# Substitutions in a minibinder directed at an outer-membrane lipoprotein carrier protein

The target was the outer-membrane lipoprotein carrier protein from unclassified Elusimicrobiota.

Target sequence: MNKILTVSLLLALTLSASAQQKPAQKQKAPQPAKKAAPATSVTVKPARPAEENKAADPAAAIIEKLKAWDVKLETLKADFTQEVNFTEAGLKQSVEGNLRYVKPNLLRIEHAKPSRQIVVTNKADIWIYKPSDNQVVHTSWDSWRRTQDQNFSGILDFGNYAALAAKNAAQVTPSKDGGLITVVFTPRSGAGYTLTLRLSPEDYFPAEAELSVDGTIIKTRLTRTEKNGEIDREIFKFSPPKGVEKLEFGNN

Starting binder sequence: MKNKLVKEEKRDGYTYRYFLNDKGNRIVIVVFNEDGIIEALLLYDPDTGELKLIYQYSRREFDFRL

This is the structural model for those sequences.
């Protein structure tokens, strides 16, 4: 008995086989206490002496710095490279591109290598254009996000560092000789991946991100970064080139 | 030797390679287009049935057979 899992990635609709459809319908599990007050931790305020200061987790300080610059980021222009390496199969792929970001919702990513692709979104719609396929895909952000919740996109997932810290234990290695600060995130769930961010010691901006899982290493590096410069917002409006096939998904 | 190729399929111009991980409990799926470009890597956990996207270059639908 084979169950074919068909995964439709965002542009092509990524759905699990029927075994994984949305059980969202039965949410109303009776919650004992409705998370009421208990959510207030509380109590625990260790009044003990001096805050006991039990060496606050060194990674917590770094996490606060990550959140601090993320709050201050209004725009970003950068070039990026990405190396995808799956050593057991001798597989290696180099990706080059650039990104433009305007907080909170405008993102444009252009890949130059290995083939050209343009992704534009305002977090309501997303457009993906591949000139080599003579095709543009247009779909809702909610449909696209559903597939991306399983992505490990730490360096390009602005605004989500608090969630990253909540889901993962973090370990920090101090900068050596003025180099980058390394933060390794390991899932609290015990899943078998690690995410490593390498931060500039000057402003704690992530210059590099590396995902390692099951023999796969994906390293992303930002270069030529310009923070908080002016960006023409018209670049986030996509108009399909003439003669390009347009595929529509979801409720547009 | 860490990951072992356990299955390869070609469909609709794509090549799907399935690698059992070192622990033998998860499958890494690598999808290539006709030009040899890696379009996606996915991680399948047969104990939970969960399929996770690790890397995606292309935004195309893929058909996996496990």
């Amino acid at each position: 008995m084979n169950k074919i899992l068909t995964v439709s990635l965002l542009l092509a609709l990524t759905l699990s086989a029927s075994a994984q459809q949305k059980p969202a319908q039965k949410q109303k599990a009776p919650q004992p206490a409705k998370k009421a007050a208990p959510a207030t931790s509380v109590t625990v305020k260790p009044a003990r002496p001096a805050e006991e200061n039990k060496a606050a987790d060194p990674a917590a300080a770094i996490i606060e710095k990550l959140k601090a610059w993320d709050v201050k980021l209004e725009t970003l222009k950068a070039d990026f490279t990405q190396e995808v390496n799956f050593t057991e199969a001798g597989l290696k792929q180099s990706v080059e591109g650039n990104l433009r970001y305007v907080k909170p919702n405008l993102l444009r990513i252009e890949h130059a290598k290995p083939s050209r692709q343009i992704v534009v979104t305002n977090k309501a719609d997303i457009w993906i254009y591949k000139p080599s396929d003579n095709q543009v895909v247009h779909t809702s952000w909610d449909s696209w996000r559903r597939t991306q919740d399983q992505n490990f996109s730490g360096i390009l997932d602005f605004g989500n560092y608090a969630a990253l810290a909540a889901k993962n234990a973090a370990q920090v290695t101090p900068s050596k000789d003025g180099g980058l600060i390394t933060v390794v995130f390991t899932p609290r769930s015990g899943a078998g991946y690690t995410l490593t961010l390498r931060l500039s010691p000057e402003d704690y901006f992530p210059a590099e991100a590396e995902l390692s899982v099951d023999g796969t290493i994906i390293k992303t590096r930002l270069t030529r970064t310009e923070k908080n410069g002016e960006i023409d917002r018209e670049i986030f409006k996509f108009s399909p080139p003439k003669g390009v096939e347009k595929l529509e998904f979801g409720n547009n | 030797m860490k990951n072992k190729l356990v299955k390869e399929e070609k469909r609709d111009g794509y090549t799907y390679r399935y690698f059992l991980n070192d622990k033998g409990n998860r499958i890494v799926i690598v999808v290539f287009n006709e030009d040899g470009i890696i379009e996606a890597l996915l991680l399948y956990d047969p104990d939970t049935g969960e399929l996770k996207l690790i890397y995606q270059y292309s935004r195309r639908e893929f058909d996996f057979r496990l």

All structures and effects on binding were computed rather than measured.

## Mutant 1

The starting binder, the first baseline, was changed by Val30→Asn, Tyr55→Phe and Arg65→Met, and predicted binding was severely impaired. Val30 had packed against target Phe86 and Leu91, Tyr55 had hydrogen-bonded to target Gln93, and Arg65 had lacked a stable partner. The mutant could not be placed reliably. An amide against a hydrophobic patch or the missing hydroxyl may have been responsible.

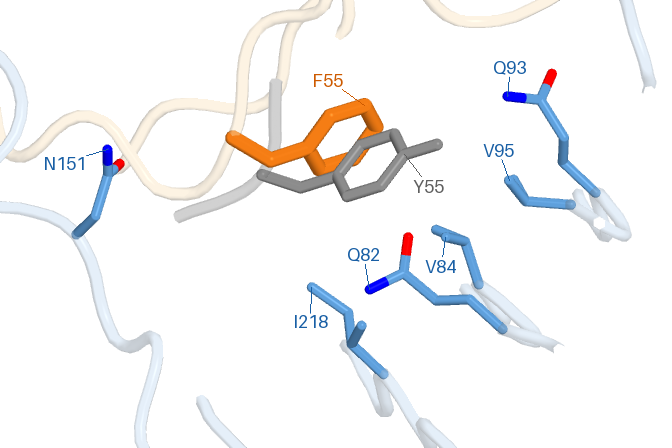
Tyr55→Phe overlaid on the earlier pose near target Val84, Gln93 and Ile218, with the old side chain gray, the new orange and target residues blue. These views use one predicted model apiece and draw its polar contacts as dashes; the discussion ignores those that don't recur across predictions.

## Mutant 2

The Asn3→Leu mutant looked neither better nor worse than the baseline in predicted binding and was not retained. Although the pose shifted, both side chains at this loop position lay against target Phe86 and Glu88, suggesting that added hydrophobicity offered little here.

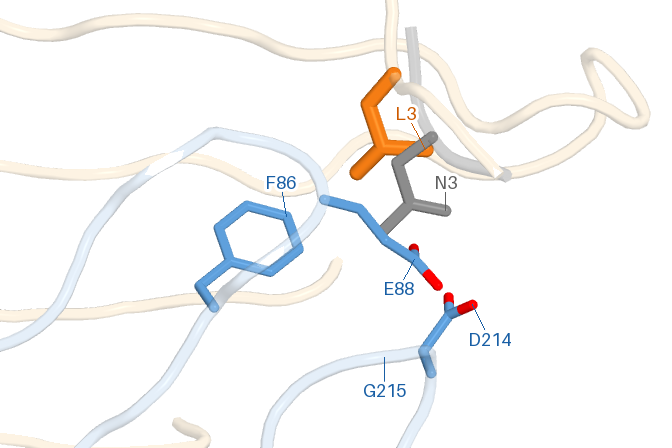
Asn3→Leu beside target Phe86 and Glu88.

## Mutant 3

Together, Val28→Leu, Leu42→Thr and Arg65→Met seemed not to matter for predicted binding, and the baseline stood. Leu28, in the binder's third strand, kept valine's contact with target Phe86, while positions 42 and 65 remained without stable partners. Binder Asn3 gained a backbone hydrogen bond to target Glu88, and binder Val30 lost its contact with Phe86.

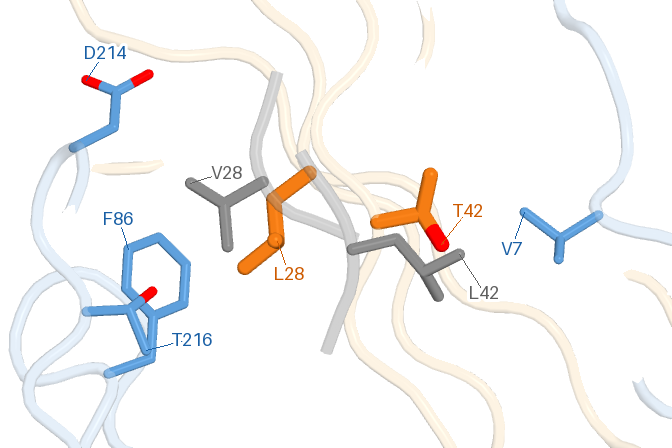
Val28→Leu and Leu42→Thr with target Phe86, Asp214 and Thr216.

## Mutant 4

In a word, the prediction for Glu61→Phe was better, and this mutant became the baseline. In the binder's C-terminal loop, glutamate had rested against target Ser8. In the shifted pose, phenylalanine met target Thr139, Trp144 and Phe249, a largely aromatic surface that probably suited a ring better than a carboxylate.

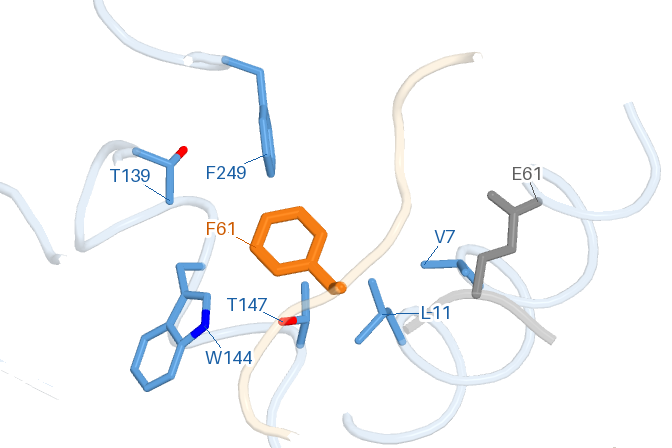
Glu61→Phe near target Thr139, Trp144 and Phe249, with the old binder overlaid on the new pose.

## Mutant 5

The binder bearing Phe19→Trp, Ile54→Lys and Gln56→Asn was predicted to engage the target more tightly than the baseline, which it replaced. Trp19, in the second strand, kept target Ala89 and also reached Leu91. In the fifth strand, Lys54 exchanged isoleucine's contact with target Thr216 for salt bridges to Asp149 and Asp214 and packing against Phe152. Asn56 lost glutamine's contact with target Asp149 and only grazed Lys3. The larger ring and the charge pairing were plausible contributors, though neither was isolated here.

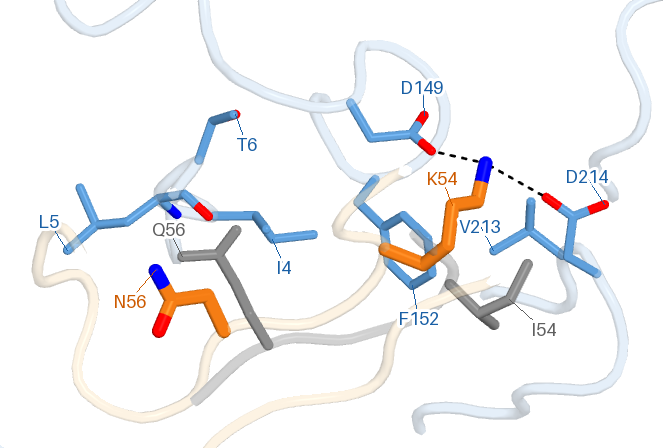
Ile54→Lys and Gln56→Asn with target Asp149, Phe152 and Asp214.

## Mutant 6

Next to the baseline, the mutant carrying Leu51→Lys, Arg59→Pro and Phe61→Glu was predicted to bind far worse and was discarded. Position 51 had no stable partner in either form. Loop residue 59 moved from target Val119 and Ile128 to Leu5, Lys130 and Val137, while residue 61 left target Phe249 for Lys3. Reversing the favorable Phe61 substitution probably contributed, and proline may have constrained the loop.

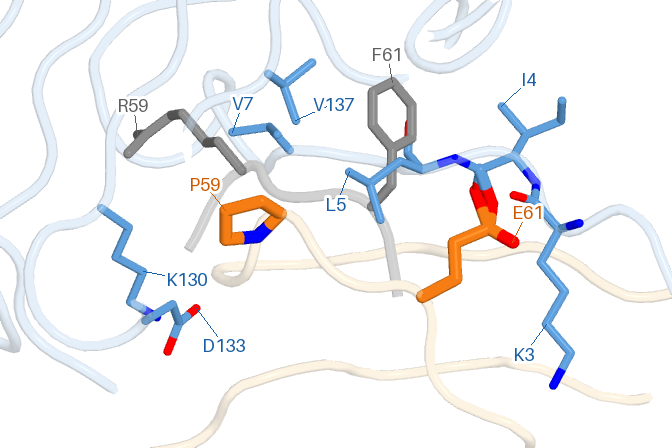
Arg59→Pro and Phe61→Glu near target Lys3, Lys130 and Val137, with the old binder overlaid on the new pose.

## Mutant 7

The binder was changed by Asn56→Gln, and predicted binding was enhanced. This return to the starting residue was carried forward. Asparagine had grazed target Lys3 and glutamine held no stable contact, so local interactions did not explain the gain. It may have come through the shifted pose, in which binder Arg26 formed a salt bridge with target Asp214 and binder Ser58 hydrogen-bonded to target Lys130.

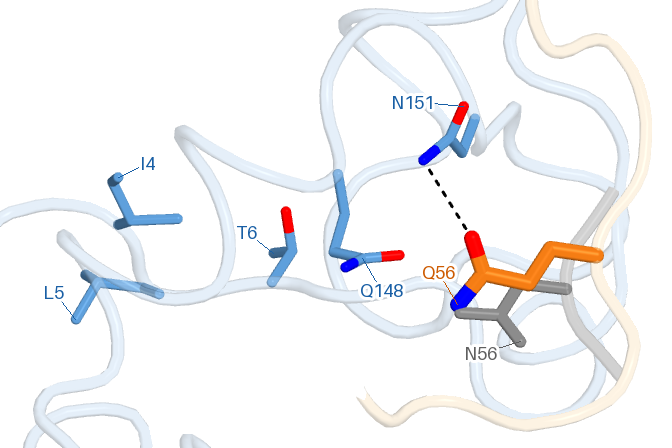
Asn56→Gln near target Ile4, Gln148 and Asn151.

## Mutant 8

The mutant combining Lys2→Gln, Arg26→Met and Phe32→Leu looked like a far worse binder in the predictions and was dropped. Lys2 had lacked a stable partner, but loop residue Arg26 had formed salt bridges with target Glu88 and Asp214, and Phe32 had touched target Leu91. No dependable pose emerged. Loss of the charge, the ring or both could have accounted for the decline.

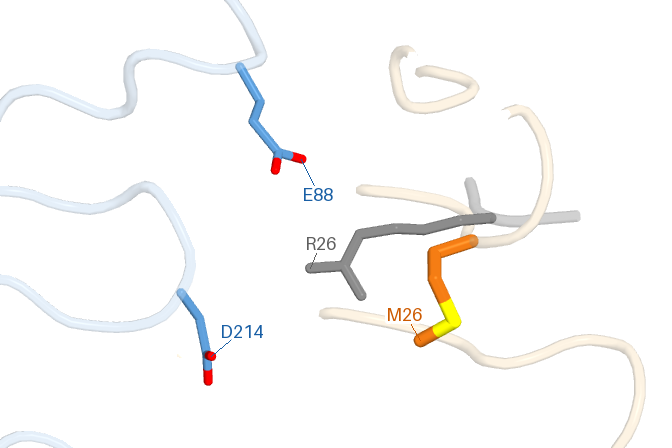
Arg26→Met with target Glu88 and Asp214.

## Mutant 9

Val28→Ile seemed to hurt predicted binding greatly and was not kept. Isoleucine preserved the contact with target Glu88 and added Ala89, but binder Trp19 lost both target Ala89 and Leu91. New hydrogen bonds elsewhere evidently did not compensate. Because leucine had been tolerated here while residue 19 was phenylalanine, the cause may have been crowding of the tryptophan rather than size alone.

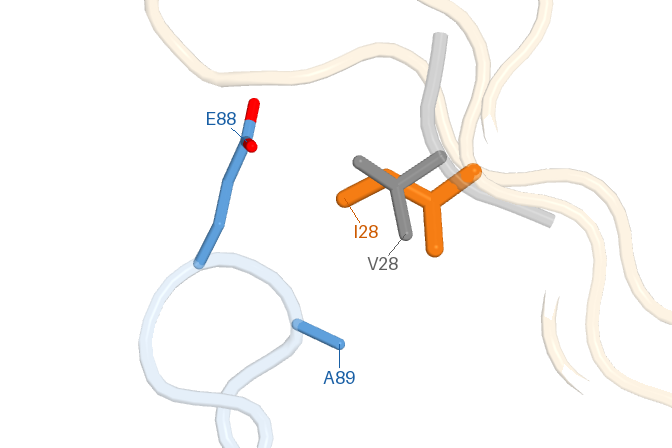
Val28→Ile beside target Glu88 and Ala89.

## Mutant 10

For Leu41→Met with Arg60→Trp, the prediction was, in a word, better, and both entered the baseline. Met41, in the fourth strand, lay against target Phe86 as leucine had. Trp60 gave up arginine's salt bridge to target Asp133 and hydrogen bond to Gln135, kept Val137 and gained Ile128. Binder Tyr55 also picked up target Ile218. Hydrophobic packing may have outweighed the lost polar bonds, although the two substitutions were not separated.

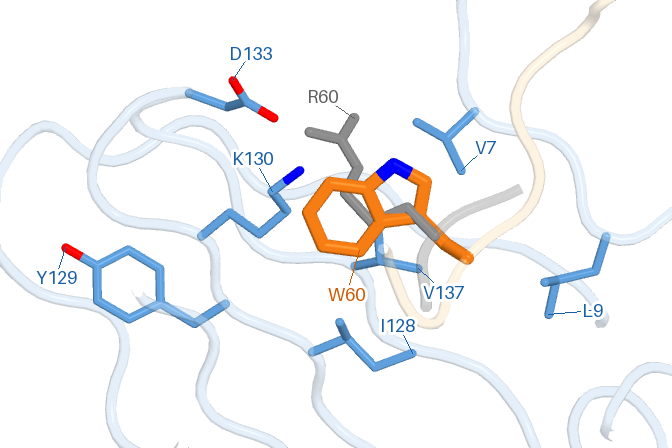
Arg60→Trp with target Ile128, Asp133 and Val137.

## Mutant 11

The binder bearing Met1→Glu, Glu39→Arg and Arg59→Tyr was predicted to engage the target far less tightly, leaving the baseline unchanged. In the fourth strand, Arg39 replaced a salt bridge to target Lys130 with a like-charge pairing, a likely penalty. In the altered pose, Tyr59 touched target Trp144 and Gln148 but lacked arginine's backbone hydrogen bonds and its packing against Val119 and Ile128. Residue 1 lost only a marginal contact with target Thr87.

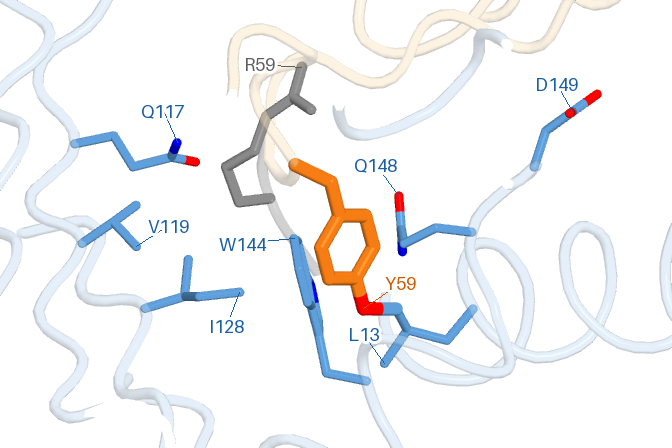
Arg59→Tyr with target Gln117, Trp144 and Gln148.

## Mutant 12

Next to the baseline, the mutant with Arg59→Met and Phe61→Tyr was predicted to bind about equally well and was not adopted. Despite a different pose, Met59 preserved the backbone hydrogen bonds to target Gln117 and Trp144 and the packing against Val119, suggesting that the charge was dispensable. Phe61 by now only brushed target Leu10, and Tyr61 met target Trp144 and Gln148 just as lightly.

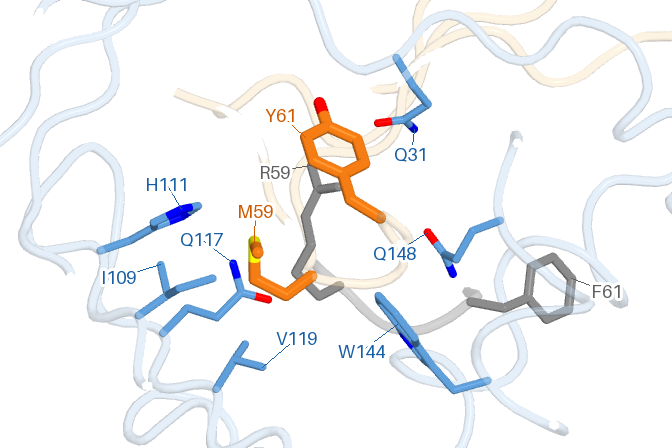
Arg59→Met and Phe61→Tyr with target Gln117, Val119 and Trp144.

## Mutant 13

Tyr57→Pro, Trp60→Arg and Phe61→Glu were introduced together, and a severe impairment of predicted binding followed. The baseline was kept. Tyr57 had lain against target Val95, His111 and Pro114, with hydrogen bonds to Ser115 and Gln117, while Trp60 had covered target Ile128 and Val137. Removing three aromatic rings probably undermined this loop's packing, but no reliable pose was available to confirm it.

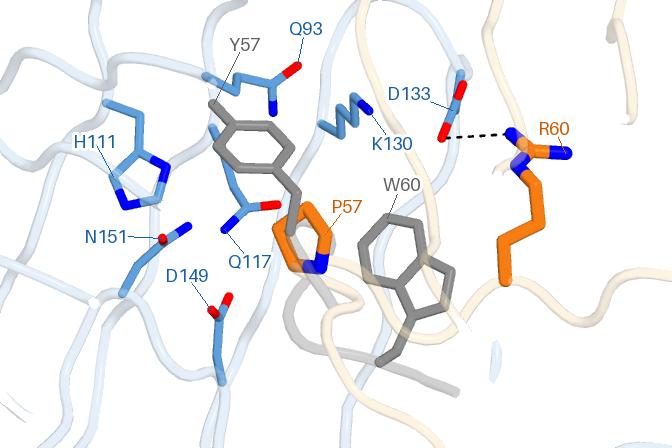
Tyr57→Pro and Trp60→Arg with target His111, Gln117 and Asp133.

## Mutant 14

The mutant with Arg26→Tyr, Ile37→Arg and Trp60→Gln looked far worse than the baseline in predicted binding and was set aside. Arg26 had paired with target Glu88, loop residue Ile37 had touched target Pro114, and Trp60 had met target Ile128 and Val137. Losing the salt bridge or placing polar groups on these nonpolar surfaces may have mattered, though the mutant's placement was too uncertain to tell.

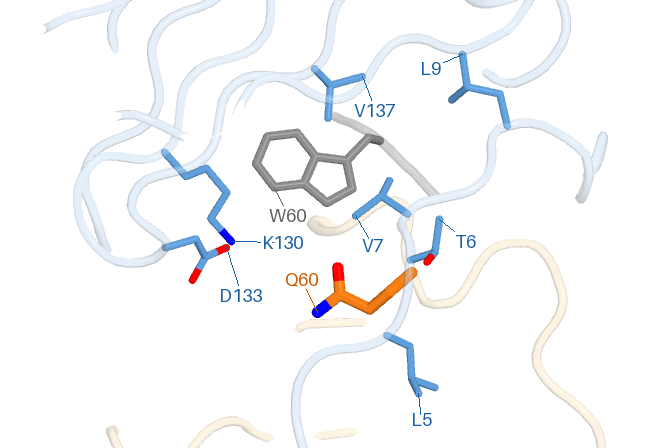
Trp60→Gln overlaid on the earlier pose near target Lys130, Asp133 and Val137.

## Mutant 15

Trp19→Tyr seemed to hurt predicted binding severely, so tryptophan stayed. The binder adopted a different pose, in which tyrosine touched target Ala89 but not Leu91. Phenylalanine had also fallen short of Leu91, which suggested that the larger indole was needed to span both residues.

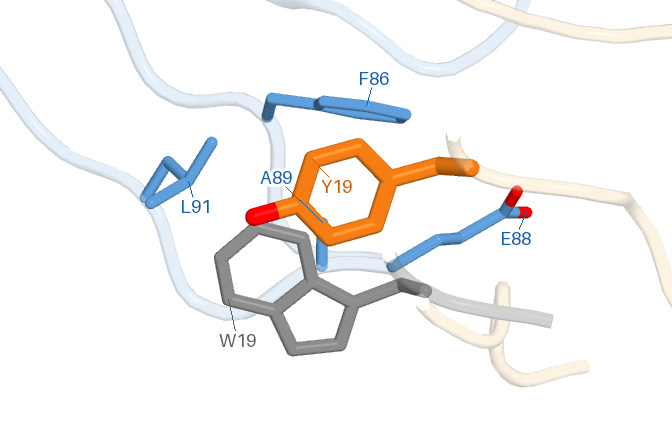
Trp19→Tyr beside target Ala89 and Leu91.

## Mutant 16

Summed up in a word, the predicted effect of Arg59→Phe was neutral, and arginine was retained. Phenylalanine kept the backbone hydrogen bonds to target Gln117 and Trp144 and the packing against Val119 and Ile128. It added target Ile109 and His111 but lost the hydrogen bond to Gln148. As with methionine, the backbone bonds appeared to matter more than the charge.

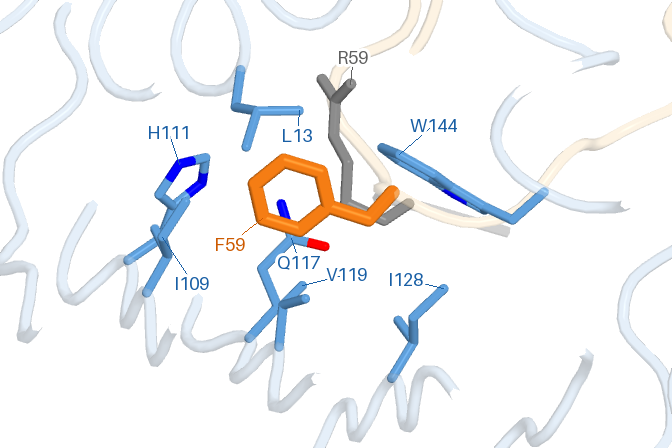
Arg59→Phe with target Ile109, His111, Gln117 and Val119.

## Mutant 17

The binder bearing Phe32→Tyr was predicted to engage the target far less tightly than the baseline and was rejected. Phe32, in the third strand, had rested on target Leu91. A hydroxyl may have been costly to bury beside this nonpolar residue, although the mutant yielded no trustworthy pose in which to check this.

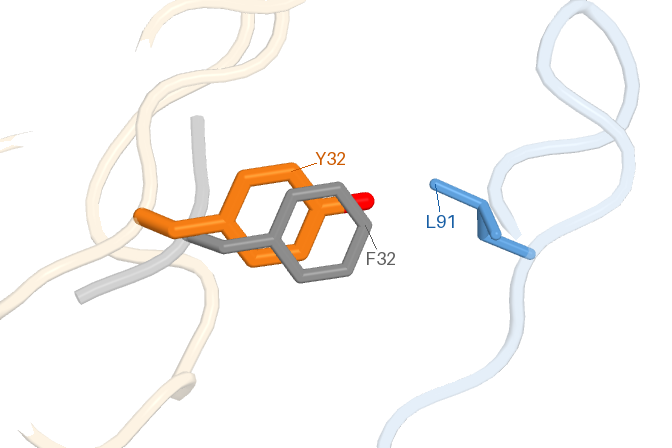
Phe32→Tyr beside target Leu91.

## What the predictions favored

Mutant 10 was the best design overall, with a confidently modelled interface and far better predicted binding than the start. It carried Phe19→Trp, Leu41→Met, Ile54→Lys, Arg60→Trp and Glu61→Phe.

Final binder sequence: MKNKLVKEEKRDGYTYRYWLNDKGNRIVIVVFNEDGIIEAMLLYDPDTGELKLKYQYSRWFFDFRL

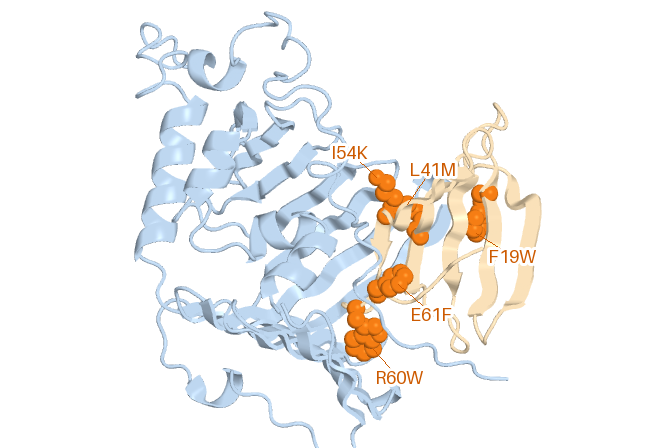
The final complex, with the target pale blue, the binder pale orange and side chains that differ from the start as orange spheres.

The predictions favored a hydrophobic binder face against target Phe86, Ala89 and Leu91, formed by Trp19, Val30, Phe32, Ile38 and Met41, with a compact Val28 alongside. Single substitutions supported Trp19, Val28 and Phe32 most directly. Complementary charges accompanied this face, with binder Arg26 at target Glu88, binder Glu39 at target Lys130 and binder Lys54 at target Asp214, although each was varied only in combination.

Toward the binder's C-terminus, the predictions favored glutamine over asparagine at 56, phenylalanine over glutamate at 61 and, on combined evidence, aromatic residues at 57 and 60. Position 59 accepted arginine, methionine or phenylalanine, all of which kept its backbone hydrogen bonds. The clearest choices to avoid were tyrosine at 19 or 32 and isoleucine at 28. Less certainly, the predictions also disfavored a positive charge at 39, proline at 57 or 59, and polar residues at 30, 37 or 60.